# Mutational analysis of a minibinder against peptide deformylase

The target is peptide deformylase from Rhodobacterales.

Target sequence: MIRPILQHPDPLLRRICDRVPEISDEIKALASDMLETMYDAPGRGLAAPQVGELIRLFVIDTTWKEGAATPIVFVNPQIIATAPEQQTNAEACLSISDQSLDIARPSWVDVVWTDLNGTEKHDRFDGFAAACICHENDHLNGKLILDYEVAA

Starting binder sequence: SLRERRRRARTGAALDRQLRRIRRRLRAGAPIPLLRAMLPAAAFRLAVSGDPILARRFGRRIAALGRRIDAADRRERRRLGLPPQ

Modelled complex:
């Protein structure tokens, strides 16, 4: 099911999201709906608060526009280490119309998360995937790309 | 159980809606990258269900739509003078 994407300045986009206590059928359905919604928009990432669910869950796919789809669902993600080196990419947000901002992000991140099978995962992401993960993780803490600019 | 049959029915309805939507957009000439992303969403929903009955009912439909999208991609690329892939 396609879900409505909330638009800035909706106050739900500024909430601190709650941890997911268990991988239920409802969480699996939400993740599936979020991937469907992300692709339809279209986007490379979507966080649960952007569809009105205030939980620590996001989805990404950084390859589908140029090649084979590689969807990943992050439940209760934590960035546990970051590169000292930065990369700057133009970022847009599905919740912010008509704006692209140059955002500095770590060149890599180490992430721990739970997958939809309940398996604890740990991996390093670099390049655009690292930037995408940082972007989506910010949503779980009520942070938008607008916050990286001096108050607009 | 009754709970399992209800869950299967809900997931099956979602998959059927997704696949019908993909078919409609394919017929309407939607952008190939969009069509190529819509199938993984359906495949993902099927895989997450873990339901062998749904896998038998929808697996071939997903594969068939994938082949139709590949064919449409080849036709579009030929029309534009682009290389295959």
């Amino acid at each position: 099911m396609i879900r409505p994407i909330l638009q800035h300045p909706d106050p739900l986009l500024r909430r601190i999201c709650d941890r997911v206590p268990e991988i239920s059928d409802e969480i699996k359905a939400l993740a599936s709906d979020m991937l469907e919604t992300m692709y339809d928009a279209p986007g490379r990432g979507l966080a649960a608060p952007q569809v009105g669910e205030l939980i620590r869950l996001f989805v990404i796919d950084t390859t589908w526009k140029e090649g084979a789809a590689t969807p990943i669902v992050f439940v209760n993600p934590q960035i546990i280490a970051t590169a000292p080196e930065q990369q700057t990419n133009a970022e847009a947000c599905l919740s912010i119309s008509d704006q692209s901002l140059d955002i500095a992000r770590p060149s890599w991140v180490d992430v721990v998360w739970t997958d939809l099978n309940g398996t604890e995962k740990h991996d390093r992401f670099d390049g655009f995937a690292a930037a995408c993960i940082c972007h989506e993780n910010d949503h779980l803490n009520g942070k938008l790309i607008l916050d990286y600019e001096v108050a607009a | 159980s009754l709970r399992e049959r209800r869950r299967r029915a809900r997931t099956g309805a979602a998959l059927d809606r997704q696949l019908r939507r993909i078919r409609r957009r394919l017929r309407a000439g939607a952008p190939i990258p969009l069509l190529r992303a819509m199938l993984p969403a359906a495949a993902f929903r099927l895989a997450v269900s873990g339901d062998p009955i749904l896998a038998r009912r929808f697996g071939r439909r997903i594969a068939a739509l994938g082949r139709r999208i590949d064919a449409a991609d080849r036709r579009e690329r030929r029309r534009l003078g682009l290389p295959p892939q």

Every structure and effect described here is a computed prediction, and none rests on measurement.

## 1. R7K and F44Y

In the starting binder, the first baseline, R7 on helix 1 forms a salt bridge with target D25, and F44 on helix 2 rests against target S32, L35, V73 and L116. The predicted effect of mutating both is negative, and the mutant is set aside. K7 keeps the bridge, but Y44 loses target S32, and binder A41 loses target E36. The added hydroxyl may suit this mostly nonpolar patch poorly, although neither mutation is tested alone.

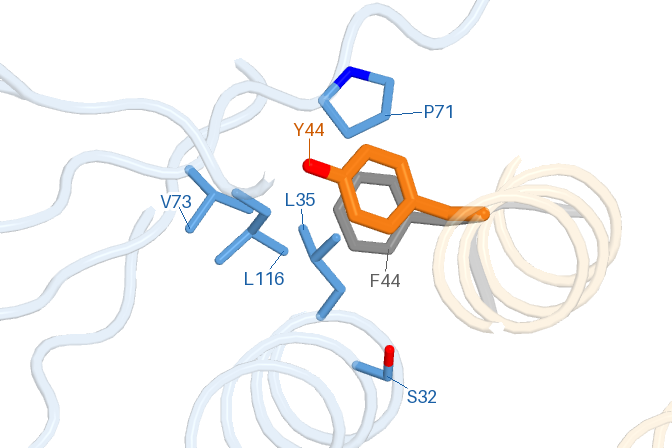
F44Y is shown with the old side chain gray, the new one orange, and target S32, L35, P71, V73 and L116 blue. The close-ups each come from a single predicted structure, whose polar contacts are dashed; the text counts only contacts that most of the models share.

## 2. L34Y and A37F

On binder helix 2, L34 grazes target Y39, D40 and W64, while A37 lies against target Y39 and W64. Making both aromatic gives a large predicted loss. The mutant cannot be placed reliably on the target, so its contacts are unknown. The rings may need more room than this surface allows.

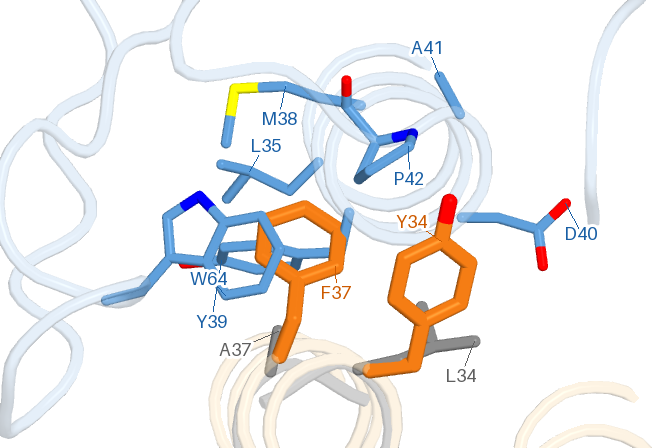
L34Y and A37F are overlaid on the baseline pose near target Y39, D40 and W64.

## 3. A41Y

The methyl group of binder A41, on helix 2, sits against target E36 and Y39. With tyrosine here, the predicted effect is strongly negative. The binder adopts a different pose, in which Y41 has no lasting partner. The helix probably lies too close to the target to accommodate a ring.

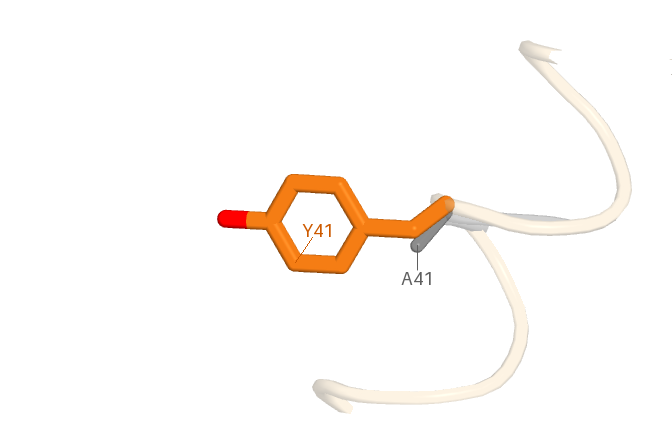
A41Y is shown with the old binder overlaid on the mutant's pose.

## 4. A14V

Binder A14, on helix 1, has no persistent contact with the target. The predicted effect of valine is roughly neutral, and the baseline stands. V14 just reaches target M1, apparently too lightly to matter.

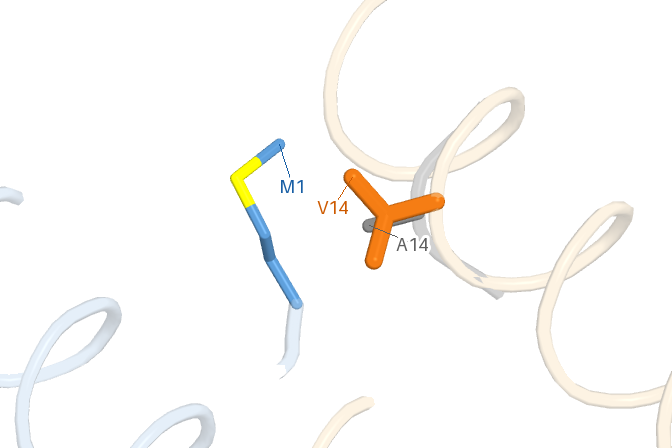
A14V is shown beside target M1.

## 5. P33T

P33, on binder helix 2, brushes target W64 and K65. Threonine leaves the prediction essentially unchanged and is not adopted. T33 makes the same glancing contacts, although binder A41 loses target E36. This peripheral position does not seem to require the proline ring.

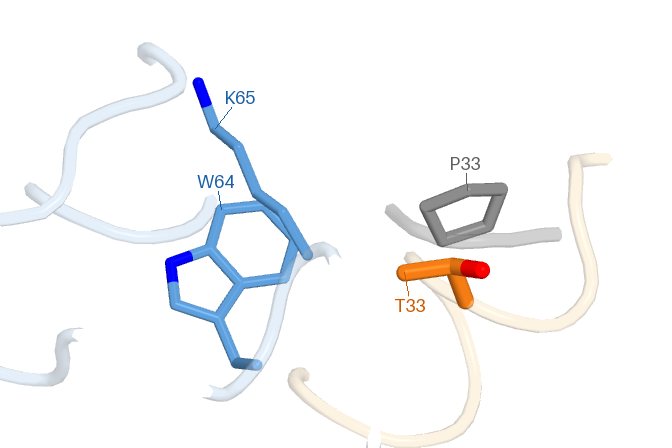
P33T is shown with target W64 and K65.

## 6. R25Q and A41T

Binder R25, on helix 1, forms a salt bridge with target D40, and binder A41 meets target E36 and Y39. Together the mutations bring a large predicted loss. No dependable pose emerges. Glutamine removes a positive charge, and threonine puts a branched side chain in an apparently tight space; either could be responsible.

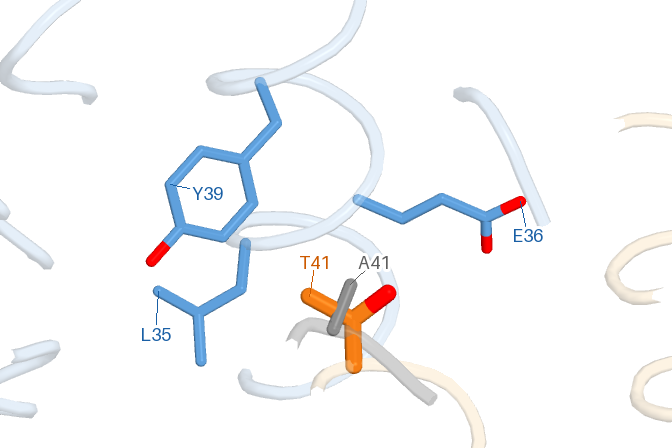
A41T is shown with target L35, E36 and Y39.

## 7. M38S and F58Y

Neither M38 on binder helix 2 nor F58 on helix 3 touches the target consistently. The predicted effect is positive, and this mutant becomes the baseline. S38 and Y58 also lack stable target partners, while binder R21 gives up its salt bridge to target D40 and pairs with target E36. The contacts do not readily explain the gain. These more polar residues may alter how the binder's helices settle, but their contributions cannot be separated.

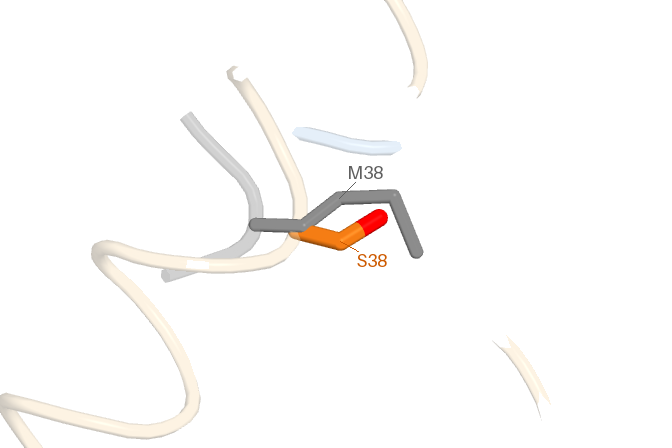
M38S is shown with no target residue close enough to draw.

## 8. R25A

In the new baseline, binder R25 still pairs with target D40. Shortening it to alanine produces a predicted loss. A25 no longer engages the target, and binder R21 resumes its bridge to target D40. That rearrangement apparently cannot make up for the missing arginine.

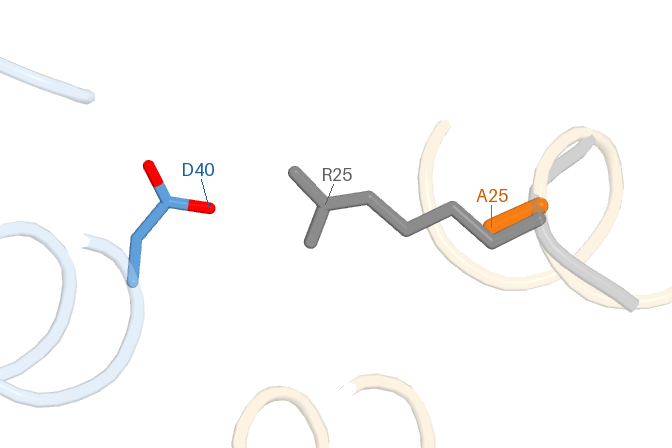
R25A is shown with target D40.

## 9. R25E

This mutation reverses the charge of binder R25, the partner of target D40. The predicted loss is large. E25 holds no stable contact, and binder R21 again turns to target D40. Repulsion between carboxylates would explain why glutamate fares worse than alanine, which only removes the attraction.

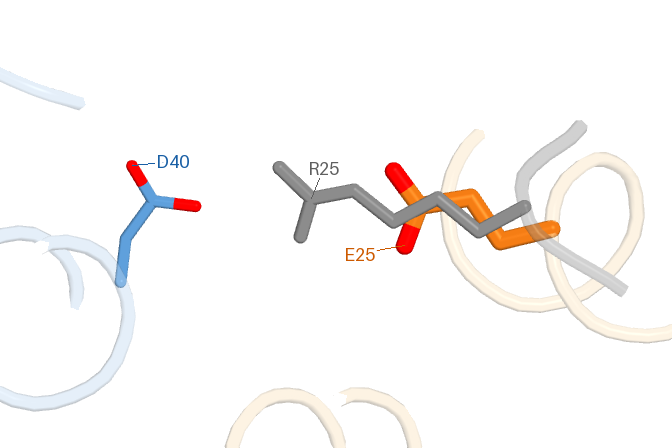
R25E is shown with target D40.

## 10. R21E and F44H

Binder R21, on helix 1, lies against target I2 and pairs with target E36; binder F44 contacts target S32, L35, P71, V73 and L116. The predicted effect is strongly negative. E21 disengages, H44 retains only target L35, and binder V48 loses target L116. An acid near an acidic surface and a smaller, polar ring on a hydrophobic patch are both plausible causes.

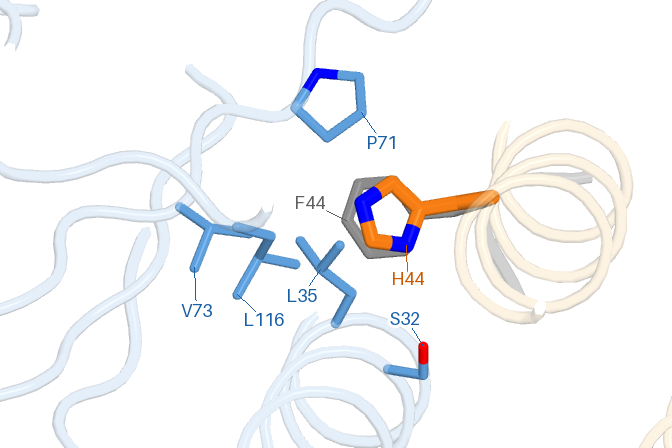
F44H is shown with target S32, L35, P71, V73 and L116.

## 11. S1G

S1 lies in the binder's N-terminal loop, without a regular target partner. Glycine brings no appreciable predicted change and is not carried forward. G1 is equally uninvolved, as might be expected of a chain end outside the interface.

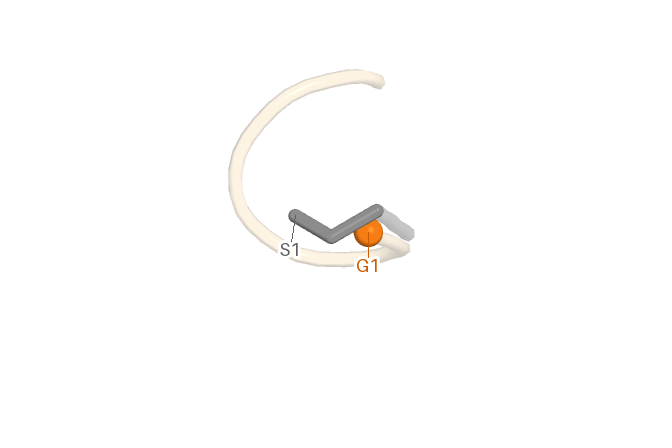
S1G is shown with no target residue close enough to draw.

## 12. R7Y and R45K

Binder R7 pairs with target D25, while R45 on binder helix 2 touches target S32 and bridges target D33 and E36. A large predicted loss follows, and the binder's placement becomes uncertain. Tyrosine cannot form a salt bridge, and lysine, though positive, lacks the broad guanidinium group that helps arginine span neighboring acids. Either change may contribute.

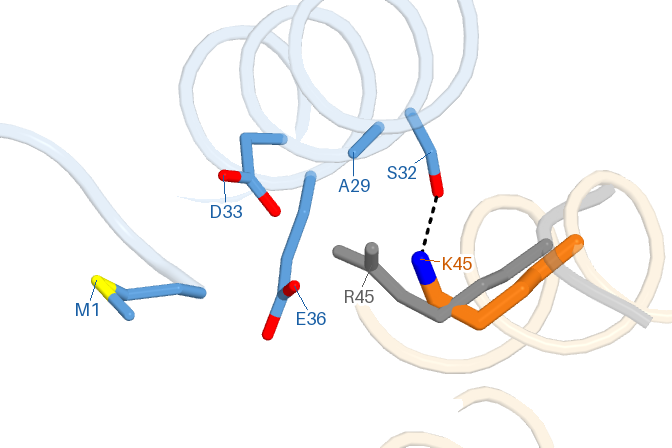
R45K is shown with target M1, A29, S32, D33 and E36.

## 13. L34V and F44L

Binder L34 lightly contacts target D40, and binder F44 covers the patch around target L35, V73 and L116. With both side chains made smaller, the predicted effect is strongly negative. V34 loses its contact, and L44 keeps target L35 and L116 but not S32, P71 or V73. Hydrophobicity without the breadth of a phenyl ring may be insufficient, though L34V could share the blame.

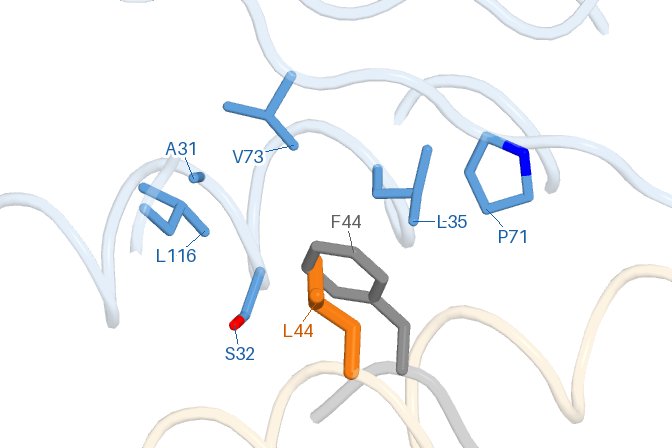
F44L is shown with target A31, S32, L35, P71, V73 and L116.

## 14. R21Q and R45K

Binder R21 and R45 both pair with target E36; the former also meets target I2, and the latter target S32 and D33. This mutant shows a large predicted loss and yields no trustworthy pose. Disturbing both partners of target E36 may undermine the charge network. R45K is common to mutants 12 and 14, which casts suspicion on it without isolating it.

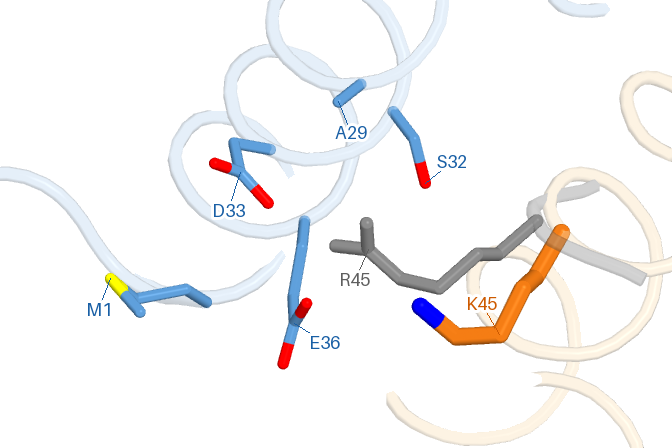
R45K is shown near target M1, A29, S32, D33 and E36.

## 15. R21N and A37Y

Binder R21 contacts target I2 and E36, and binder A37 sits against target Y39 and W64. The predicted effect is negative by a wide margin. N21 disengages, whereas Y37 keeps the alanine's partners and adds target P42. Binder R17 also reaches target M1 and forms a salt bridge with target E36. These additions may fail to replace R21, or the tyrosine may itself fit poorly.

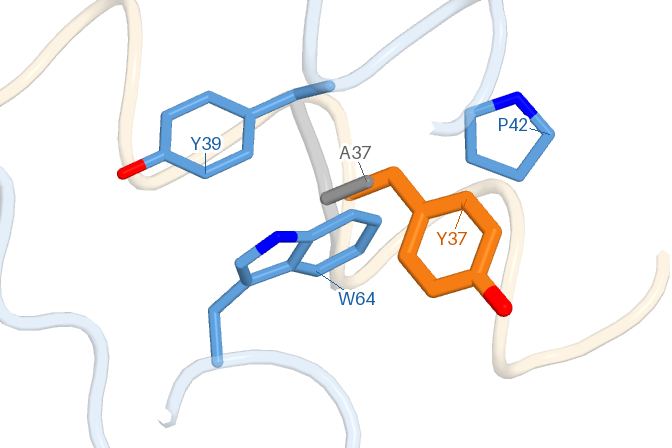
A37Y is shown with target Y39, P42 and W64.

## 16. A42L and R45F

On binder helix 2, A42 has no consistent target partner, whereas R45 engages target S32, D33 and E36. The result is a large predicted loss. The pose shifts, and neither new residue holds a contact. Binder R7 and A37 no longer lie against target D25 and Y39, respectively, and binder R25 loses its bridge to target D40. A nonpolar ring facing acids is a likely cause, although the added leucine may also matter.

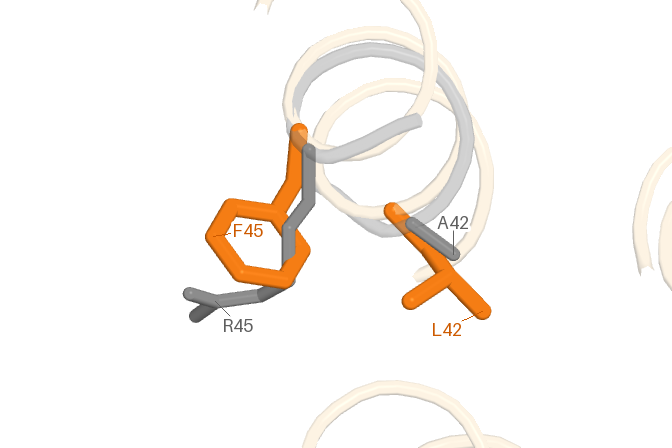
R45F and A42L are shown with the old binder overlaid on the mutant's pose.

## 17. A41H

Histidine replaces binder A41, which nestles against target E36 and Y39. The predicted effect is strongly negative. As with tyrosine, the binder takes a different pose and the new ring finds no stable partner. Both single mutants suggest a size limit, and the double mutant containing A41T is consistent with one.

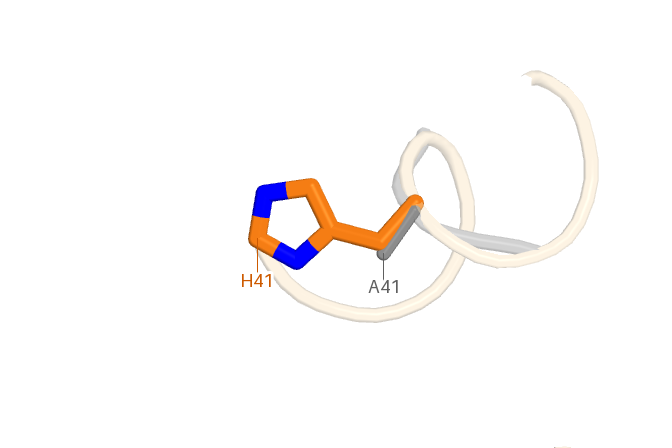
A41H is shown with the old binder overlaid on the mutant's pose.

## 18. P40S

P40 lies within binder helix 2 and rests against target Y39 and A69. Serine gives a large predicted gain, and the mutant becomes the baseline. S40 only skims those residues, while binder P33 now settles against target K65. Proline lacks the backbone amide hydrogen used in helical hydrogen bonding, so replacing it may let the helix seat more favorably despite the lighter local contact.

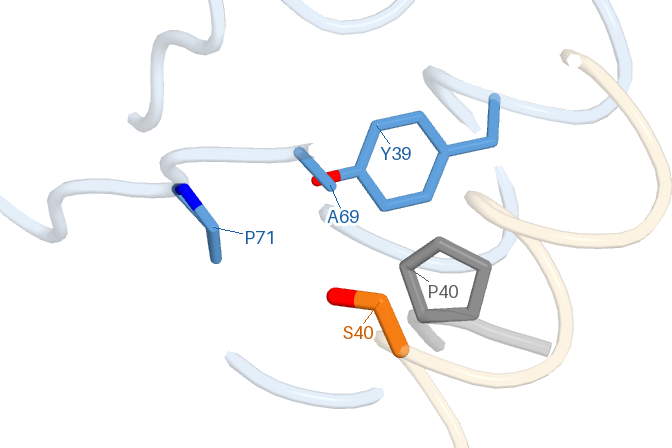
P40S is shown with target Y39, A69 and P71.

## 19. A37W

Binder A37 still lies against target Y39 and W64. Introducing tryptophan causes a large predicted loss. W37 keeps both partners, but the pose shifts, binder R21 loses its bridge to target E36, and binder P33 leaves target K65. The bulky indole probably displaces the binder, in keeping with the losses of the double mutants containing A37F and A37Y.

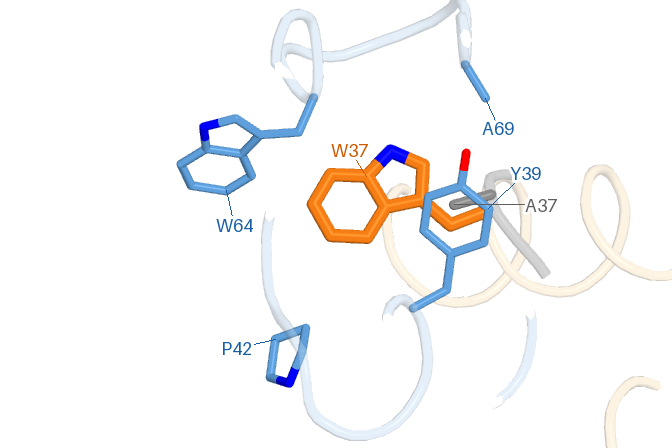
A37W is shown with target Y39, P42, W64 and A69.

## The final design and the target's preferences

The best design is mutant 18, which carries M38S, P40S and F58Y. It shows a large predicted gain over the start, and its interface is modelled with confidence.

Final binder sequence: SLRERRRRARTGAALDRQLRRIRRRLRAGAPIPLLRASLSAAAFRLAVSGDPILARRYGRRIAALGRRIDAADRRERRRLGLPPQ

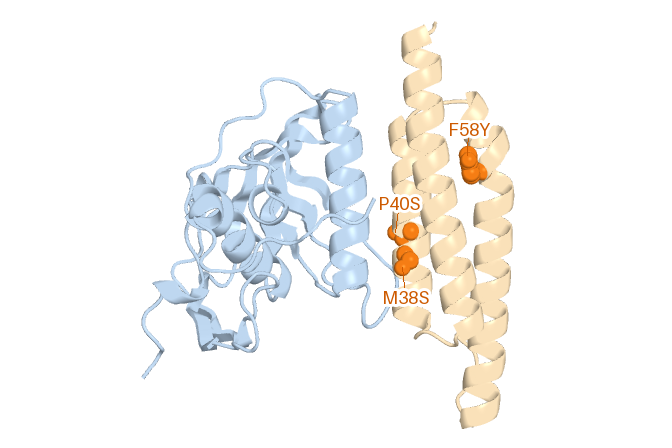
The final complex is shown with the target pale blue, the binder pale orange and the side chains that differ from the start as orange spheres.

The predictions favor a binder that meets this target's acidic surface with arginines: R7 at target D25, R21 at target E36, R25 at target D40, and R45 at target D33 and E36. The evidence is cleanest at binder position 25, where removing the charge is unfavorable and reversing it more so. The other arginines are changed only in double mutants, so their individual importance is less certain.

On binder helix 2, the predictions favor phenylalanine at position 44, against target S32, L35, V73 and L116; tyrosine, histidine and leucine each accompany a loss, always alongside another mutation. Alanine is preferred at binder position 37, facing target Y39 and W64, and at position 41, facing target E36 and Y39. Bulky rings are best avoided at both. Binder Q18, P33 and L34 complete the interface against target E36, K65 and W64, respectively.

The predicted gains leave these side chains in place. They come from serine instead of proline at binder position 40, and from S38 together with Y58, none of which forms a close contact with the target.